A phenylalanine near the end of the target chain marked this site, where a helix and a neighbouring strand offered nonpolar surface beside backbone available for hydrogen bonding. The target was a bacterial N,N-dimethylformamidase beta subunit-like C-terminal domain-containing protein. All structures and outcomes here were computed, and none came from an assay.

Target sequence: MAHHNTNWSHSEPQLKDDGTEYESRFDKRVESEANLLGVVFSFAGIMTAGPYRVIDADHWSLEGTGLAAGDTFGADSLHKRVPGGASGHETDKVSDQSPENVHTIAKGTNPDNGGAEIVHFDTPSGGEVFSVGSISWPSSILVDESVARITANVIRRFTQ

Starting minibinder, 63 residues: GAVFAFIKDPVAIVQFYDDDDLVEVELDTDEDEPSLTMIDSDGQRYRLVLDKDGNLRIYREEN

The predicted pose of the binder on its target:
């Protein structure tokens, strides 16, 4: 299934004829993806889903949710294959290639040290990025009040 | 990897995935109020409109 406003993919490692990985700066896509979106795929907690836990309750994206630090949200989801919440496989985390100014708002509660990370940062061009770290987020927008409100907050901020 | 993120400059949603059970989302900023179009894995289409109180109002569209 294709859509027209994203074309990035998390590349599989490319291998030389002898089975070792290419040492290519672009074939190690972790740098460019984490640098551009703030987070990158993490293998921990593969095929799991769960709610997020709030880290920074004062962030503008949580306005109107009533959430405090340590509260969870995003447990309701329409995703049938990987049920359990908005923080669902595949999930992404901050890495050492993420921008230095990345700000973490919430972390998924997935088992096995898994879980997506919600981050925000300003770009050098004057723009902003807000990443939820989880492809399962849209499956919660229709059914989880906190996920819907956060989505609304981000859209309102970015379109004004 | 699969991603879901919001960006500003330009205003857009970045969504990449290879799982047919996921919900598609498209952001429309051409009107006075922003809106989302969502299509679930069963093909049901929804329109979500951001109201003045900061809520997403959900309208299920007829097939």
């Amino acid at each position: 299934m294709a859509h027209h406003n994203t074309n990035w993919s998390h590349s599989e490692p490319q291998l030389k004829d002898d089975g070792t990985e290419y040492e290519s700066r672009f074939d190690k896509r972790v740098e460019s993806e984490a640098n551009l979106l703030g987070v990158v795929f993490s293998f921990a907690g593969i095929m799991t889903a769960g709610p997020y836990r709030v880290i920074d309750a004062d962030h503008w994206s949580l306005e109107g949710t009533g959430l405090a630090a340590g509260d969870t949200f995003g447990a309701d989801s329409l995703h049938k294959r990987v049920p359990g919440g908005a923080s669902g496989h595949e999930t992404d985390k901050v890495s050492d290639q993420s921008p230095e100014n990345v700000h973490t708002i919430a972390k998924g509660t997935n088992p096995d040290n898994g879980g997506a990370e919600i981050v925000h940062f300003d770009t050098p061009s004057g723009g902003e990025v807000f990443s939820v770290g989880s492809i399962s987020w849209p499956s919660s927008i229709l059914v989880d009040e906190s996920v819907a409100r956060i989505t609304a907050n981000v859209i309102r901020r970015f379109t004004q | 990897g699969a991603v879901f993120a919001f960006i500003k400059d330009p205003v857009a949603i970045v969504q990449f995935y290879d799982d047919d059970d996921l919900v598609e989302v498209e952001l429309d900023t051409d009107e006075d109020e922003p809106s989302l179009t969502m299509i679930d894995s069963d093909g049901q289409r929804y329109r979500l409109v951001l109201d003045k109180d900061g809520n997403l109002r959900i309208y299920r569209e007829e097939n």

In the starting model, binder Phe4, Phe6 and Lys8 made backbone hydrogen bonds with target Val132, Phe130 and Glu128, respectively. Other binder strands lay against the target's Pro138, Leu142 and last helix. Each variant was made from the template, the best design up to that point.

## Variant 1: Ala5Trp and Asp20Phe

Ala5Trp with Asp20Phe gave a large predicted loss. Binder Ala5 had rested against target Ser131, while Asp20 had no lasting partner. The variant could not be placed reliably. Tryptophan may have been too bulky beside the paired strands, though neither mutation was tested alone.

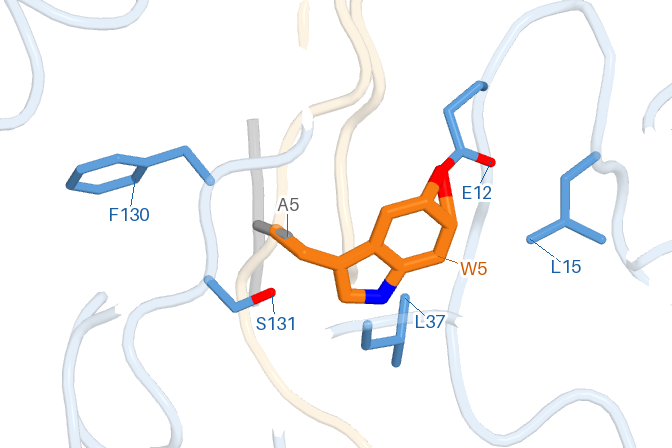
Ala5Trp, with the old side chain gray, the new one orange, and target residues including Leu37, Phe130 and Ser131 blue. Dashes in these pictures mark polar contacts in a single prediction; a bond that most other predictions lack is treated as absent in the text.

## Variant 2: Tyr17Glu and Val23Lys

Tyr17Glu and Val23Lys left predicted binding about the same and were not kept. Binder Glu17 sat near the like charge of target Glu90, and Lys23 gave up valine's packing against target Pro138 and Ser139. New hydrogen bonds elsewhere, to target Ser139 and the Lys80 backbone, may have compensated.

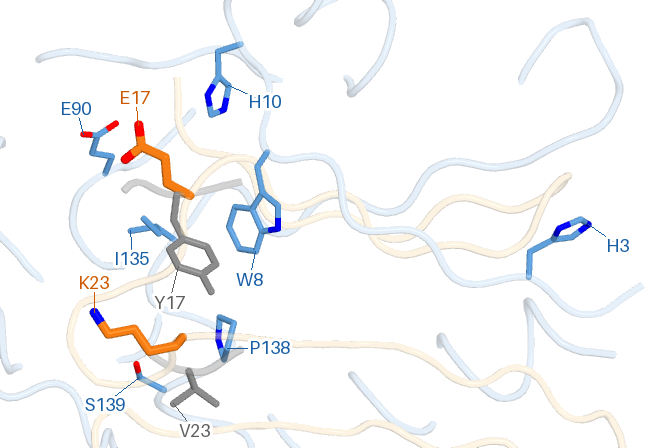
Tyr17Glu and Val23Lys with target Glu90, Pro138 and Ser139.

## Variant 3: Phe16Ser and Asn55Thr

Phe16Ser with Asn55Thr made a better predicted binder, which became the template. In a binder loop, Phe16 had leaned on target Thr6, whereas Ser16 only grazed target Ile135. Binder position 55 stayed at the fringe of target Arg149. These contacts did not explain the gain.

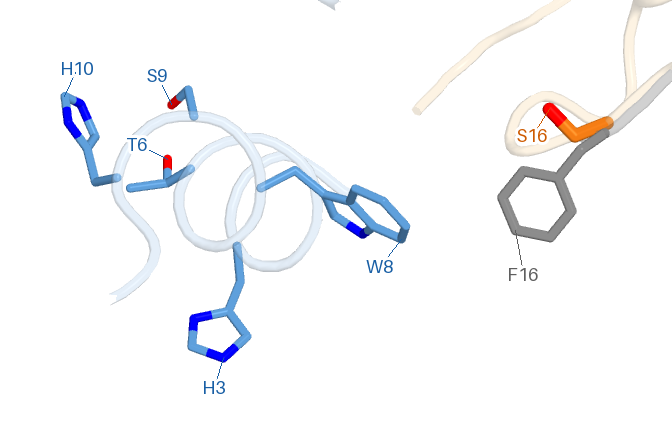
Phe16Ser with target Thr6, Trp8 and Ser9.

## Variant 4: Ala5Met and Lys8Met

The variant carrying Ala5Met and Lys8Met was predicted to bind worse. On the binder's first strand, Met5 added contacts with target Leu37 and Val129. Binder Met8 kept the backbone bond to target Glu128 but, being uncharged, lost the template's salt bridge to it. That loss may have outweighed the extra packing.

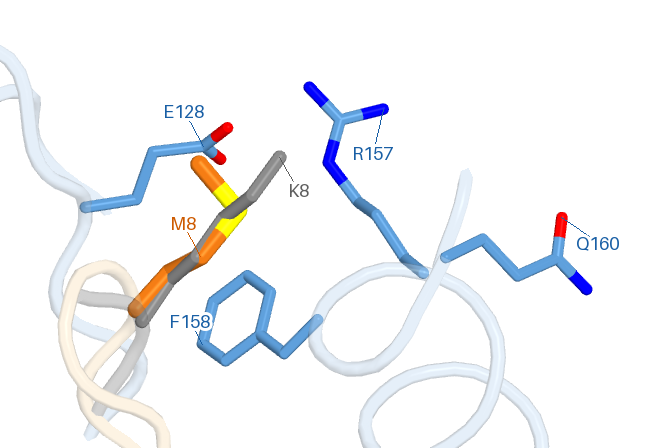
Lys8Met with target Glu128 and Phe158.

## Variant 5: Val11Glu and Leu50Lys

Val11Glu and Leu50Lys produced a far poorer predicted binder, with no dependable model of the complex. Binder Val11 had covered target Phe158 and Thr159, and binder Leu50 had met target Ala152 and Arg156. Charges probably suited this helix face badly, particularly a lysine beside an arginine.

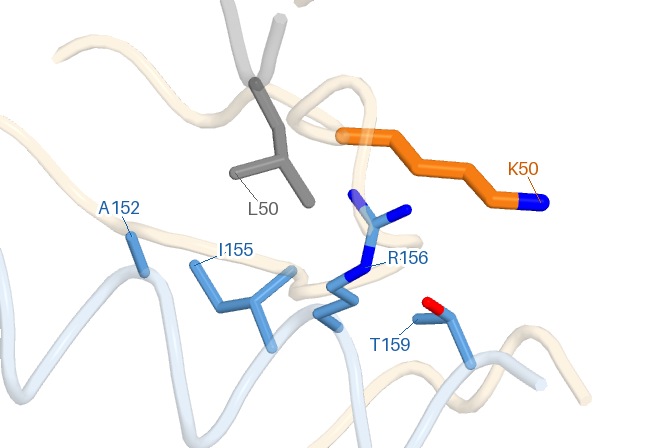
Leu50Lys, overlaid on the template's pose, with target Ala152, Ile155 and Arg156.

## Variant 6: Asp20Glu and Thr29Pro

Asp20Glu with Thr29Pro brought a predicted gain, and both were carried forward. Binder position 20 still lacked a steady partner, and position 29 still only brushed target Thr159. Binder Val14 picked up target Trp8. Proline may have stiffened its loop, but the mutated residues' contacts offered no explanation.

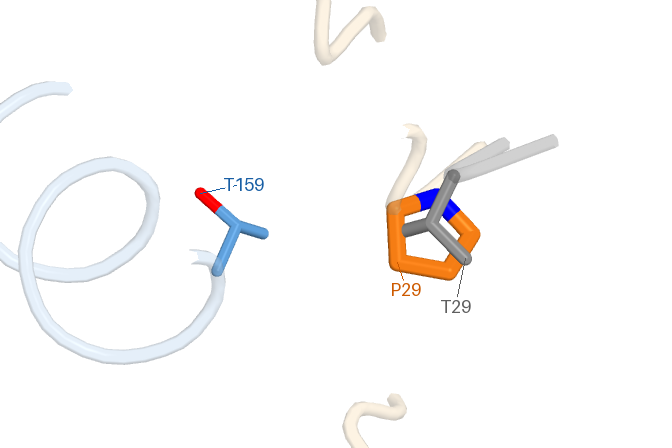
Thr29Pro with target Thr159.

## Variant 7: Leu27Ala and Leu56Met

With Leu27Ala and Leu56Met, the design was expected to be a much weaker binder. Both binder leucines had reached from strands to the last helix, Leu27 to target Ile155 and Leu56 to target Thr151 and Ala152. No reliable pose emerged. Shortening one side chain and making the other more flexible plausibly loosened this packing.

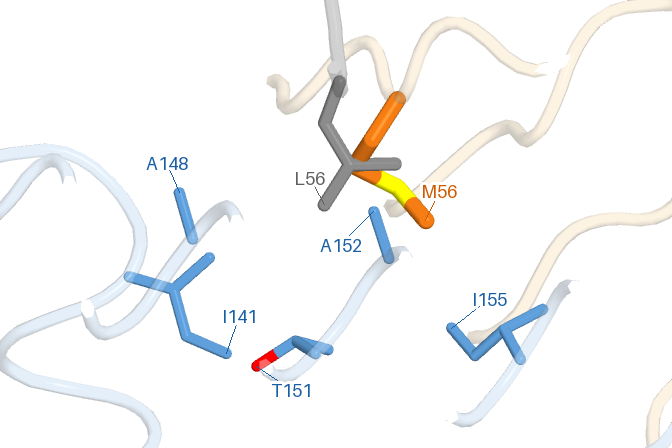
Leu56Met with target Ala148, Thr151 and Ala152.

## Variant 8: Ile7Thr and Asp21Glu

Ile7Thr plus Asp21Glu led to a large predicted loss. Binder Asp21 had packed against target Arg81 and hydrogen-bonded to its backbone, but Glu21 only skimmed target Phe26 and Arg29 in a shifted pose. Binder Asp19 also lost its salt bridge to that same Arg81. Binder position 7 stayed marginal, suggesting that the acidic loop's displacement contributed.

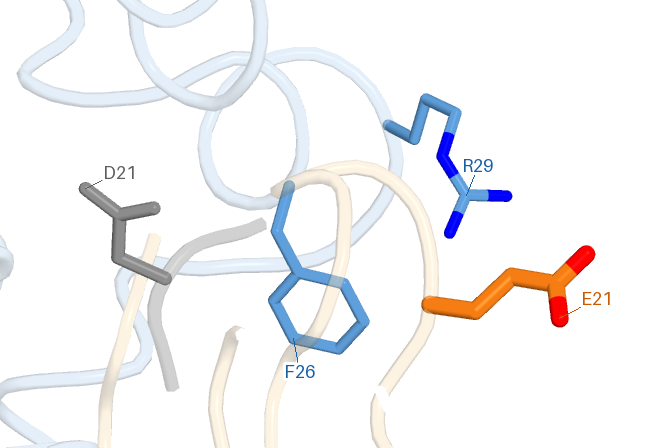
Asp21Glu with target Phe26 and Arg29, the template overlaid on the variant's pose.

## Variant 9: Gln15Asn and Ser16Phe

Gln15Asn and the reversion Ser16Phe made a much poorer predicted binder, whose placement was uncertain. Binder Gln15 had lightly touched target Asn7 and Pro138, as binder Ser16 had target Thr6 and Ile135. Such faint contacts did not account for the size of the loss, especially as the starting design had accommodated Phe16.

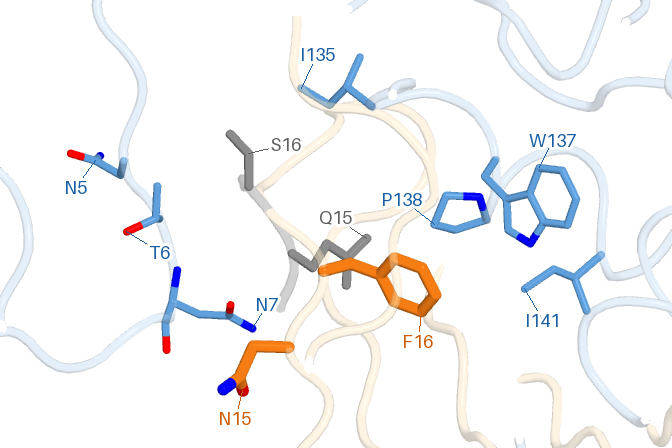
Gln15Asn and Ser16Phe, overlaid on the template's pose, with target Thr6, Asn7, Ile135 and Pro138.

## Variant 10: Asp9Gln and Asp18Thr

After Asp9Gln and Asp18Thr, the design was predicted to bind far worse. Binder Gln9 preserved a hydrogen bond to target Ser125, and Thr18 removed a like charge near target Glu90, so local chemistry did not explain the result. The pose moved, however, separating binder Phe6 from target Thr151 and binder Val11 from target Phe158.

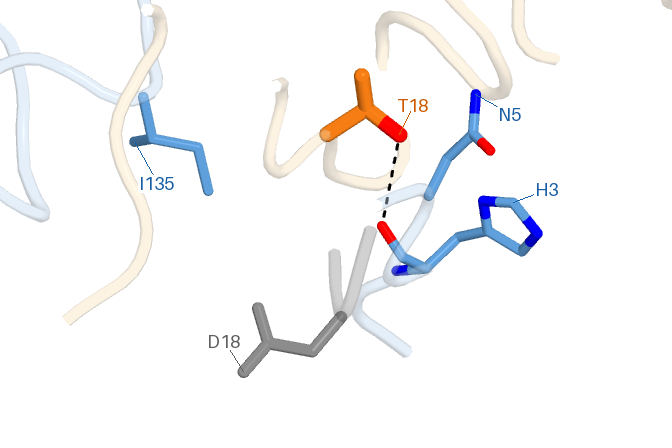
Asp18Thr with target His3, Asn5 and Ile135, the template overlaid on the variant's pose.

## Variant 11: Phe6Leu and Ser41Ala

Pairing Phe6Leu with Ser41Ala caused a large predicted loss. Binder Leu6 kept the backbone bond to target Phe130 and still met target Val154, Ile155 and Phe158, but no longer packed against Phe130 or Thr151. In the altered pose, binder Ala41 reached target His79 and Ile135, while contacts with target Arg81 were lost. Leucine probably filled the pocket less fully than the aromatic ring.

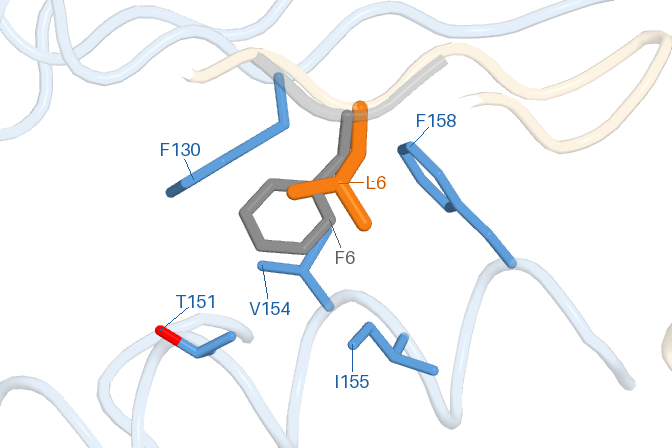
Phe6Leu with target Phe130, Thr151, Val154, Ile155 and Phe158.

## Variant 12: Phe4Tyr and Tyr17Ala

The Phe4Tyr and Tyr17Ala variant was expected to be a far weaker binder and had no trustworthy pose. Binder Phe4 had nestled among target Val132, Trp137 and Pro138, while Tyr17 hardly reached target Asn7. Burying a hydroxyl in that nonpolar pocket seemed the likelier cause, although it was not isolated.

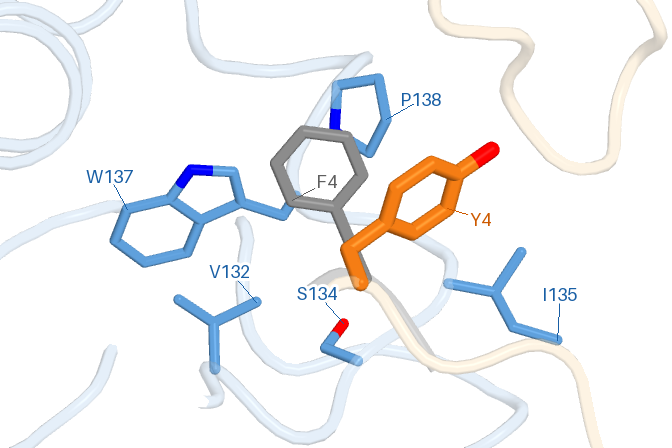
Phe4Tyr with target Val132, Trp137 and Pro138.

## Variant 13: Tyr17Leu and Leu22Phe

With Tyr17Leu and Leu22Phe, the design was predicted to bind better and became the template. Binder Leu17 took up the packing on target Ile135 that Leu22 had supplied, and Phe22 spread over target Pro138, Ser139 and Leu142. As the pose adjusted, binder Phe4 gained a backbone bond to target Ser134. Together, the new loop residues appeared to cover this largely nonpolar patch more fully.

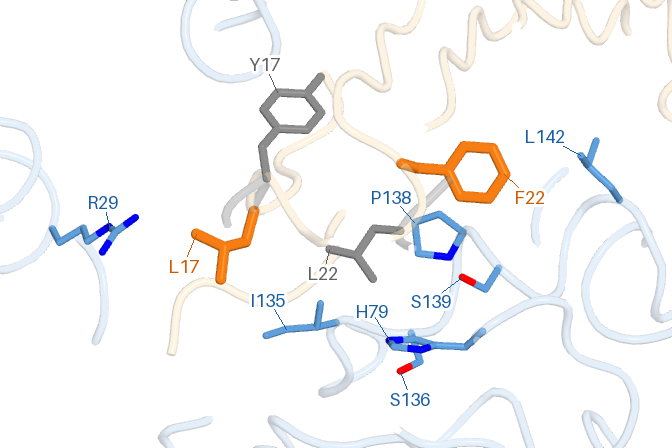
Tyr17Leu and Leu22Phe with target Ile135, Pro138, Ser139 and Leu142.

## Variant 14: Leu56Thr and Ile58Arg

Leu56Thr and Ile58Arg yielded a far poorer predicted binder. On the binder's sixth strand, Thr56 retained only a trace of leucine's packing against target Thr151 and Ala152. Binder Arg58 still lay on target Leu142, adding a hydrogen bond to its backbone and a salt bridge to target Glu145. The pose changed, and these polar additions apparently could not replace the lost hydrophobic fit.

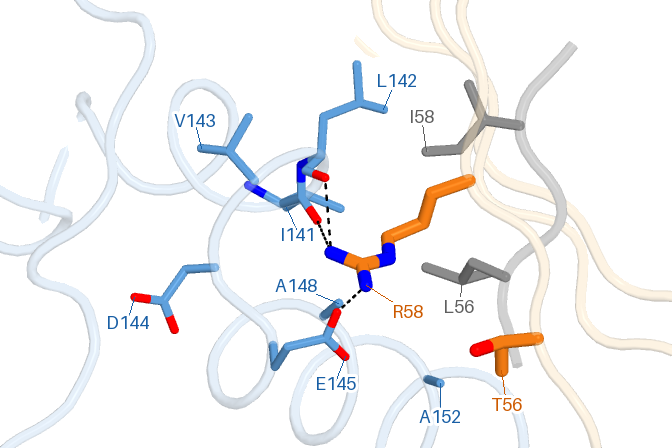
Leu56Thr and Ile58Arg with target Leu142, Glu145, Ala148 and Ala152.

## Variant 15: Ala2Pro and Glu62Pro

Ala2Pro and Glu62Pro made no appreciable difference to predicted binding, so the template stayed. Before and after, binder position 2 just grazed target Glu33 and Leu37, and position 62 had no consistent contact. Both lay in terminal loops, where proline presumably disturbed little.

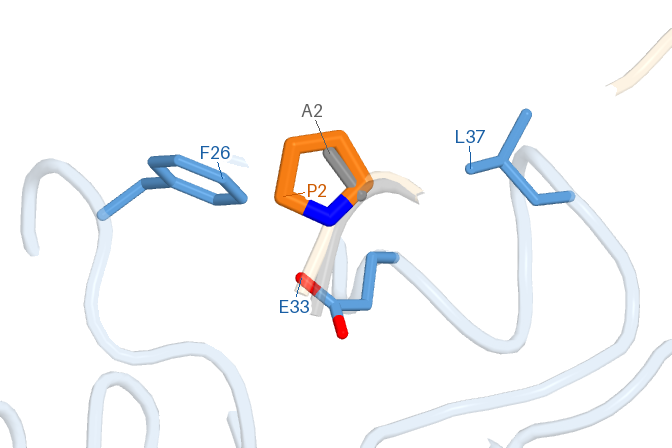
Ala2Pro with target Phe26, Glu33 and Leu37.

## Variant 16: Ala2Pro and Asp51Lys

Ala2Pro, this time with Asp51Lys, gave a predicted loss. Binder Pro2 settled against target Phe26 and Leu37, but the repositioned binder lost hydrogen bonds to target Ser125 and His79. Since Pro2 had been tolerated in variant 15, the charge reversal was the likelier cause. Any such effect was probably indirect, as neither residue at binder position 51 steadily touched the target.

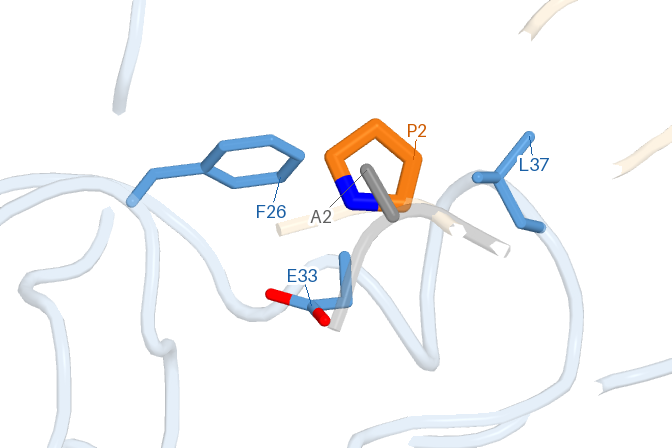
Ala2Pro in this variant, with target Phe26, Glu33 and Leu37.

## Variant 17: Ala12Val and Leu50Ile

Ala12Val with Leu50Ile made a poorer predicted binder. Binder Val12 lost alanine's contact with target Phe158, while Ile50 kept target Ala152 and Arg156 and added Ile155. Hydrogen bonds to target Ser134 and Ser125 disappeared elsewhere. Branching close to the backbone may have upset the fit of either mutated strand.

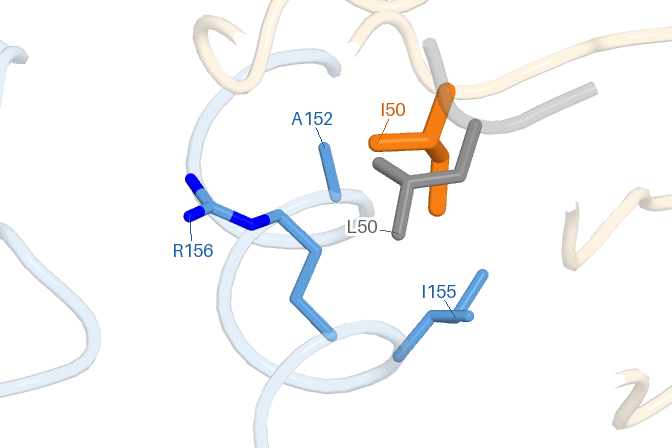
Leu50Ile with target Ala152, Ile155 and Arg156.

## What the predictions favored

The best design was variant 13, a far better predicted binder than the start, with a confidently modelled interface. It carried Phe16Ser, Tyr17Leu, Asp20Glu, Leu22Phe, Thr29Pro and Asn55Thr.

Final sequence: GAVFAFIKDPVAIVQSLDDEDFVEVELDPDEDEPSLTMIDSDGQRYRLVLDKDGTLRIYREEN

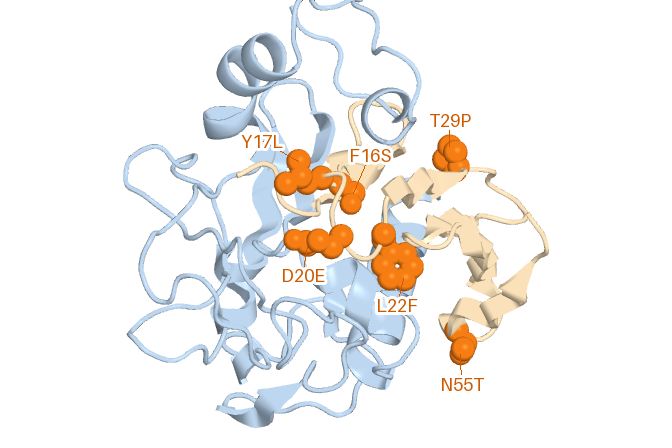
The final complex, with the target pale blue, the binder pale orange, and side chains that differ from the start as orange spheres.

Because mutations came in pairs, preferences at single positions remained inferences. The predictions favored a binder strand paired with the target backbone from Glu128 to Ser134, carrying phenylalanines at positions 4 and 6, a small residue at 5, and lysine at 8.

Around that strand, they favored hydrophobic cover: binder Leu17 and Phe22 over target Ile135, Pro138 and Leu142, binder Ile58 on that same Leu142, and binder leucines 27, 50 and 56 along the target's last helix. An acidic loop suited the polar edge, where binder Glu20 ended in a salt bridge with target Arg81 and binder Asp21 hydrogen-bonded to target His79 and the Lys80 backbone.

The predictions disfavored variants that shrank or added polarity to the phenylalanines at binder positions 4 and 6, shortened the helix-facing leucines, or put charges on the nonpolar face, even when a new salt bridge formed.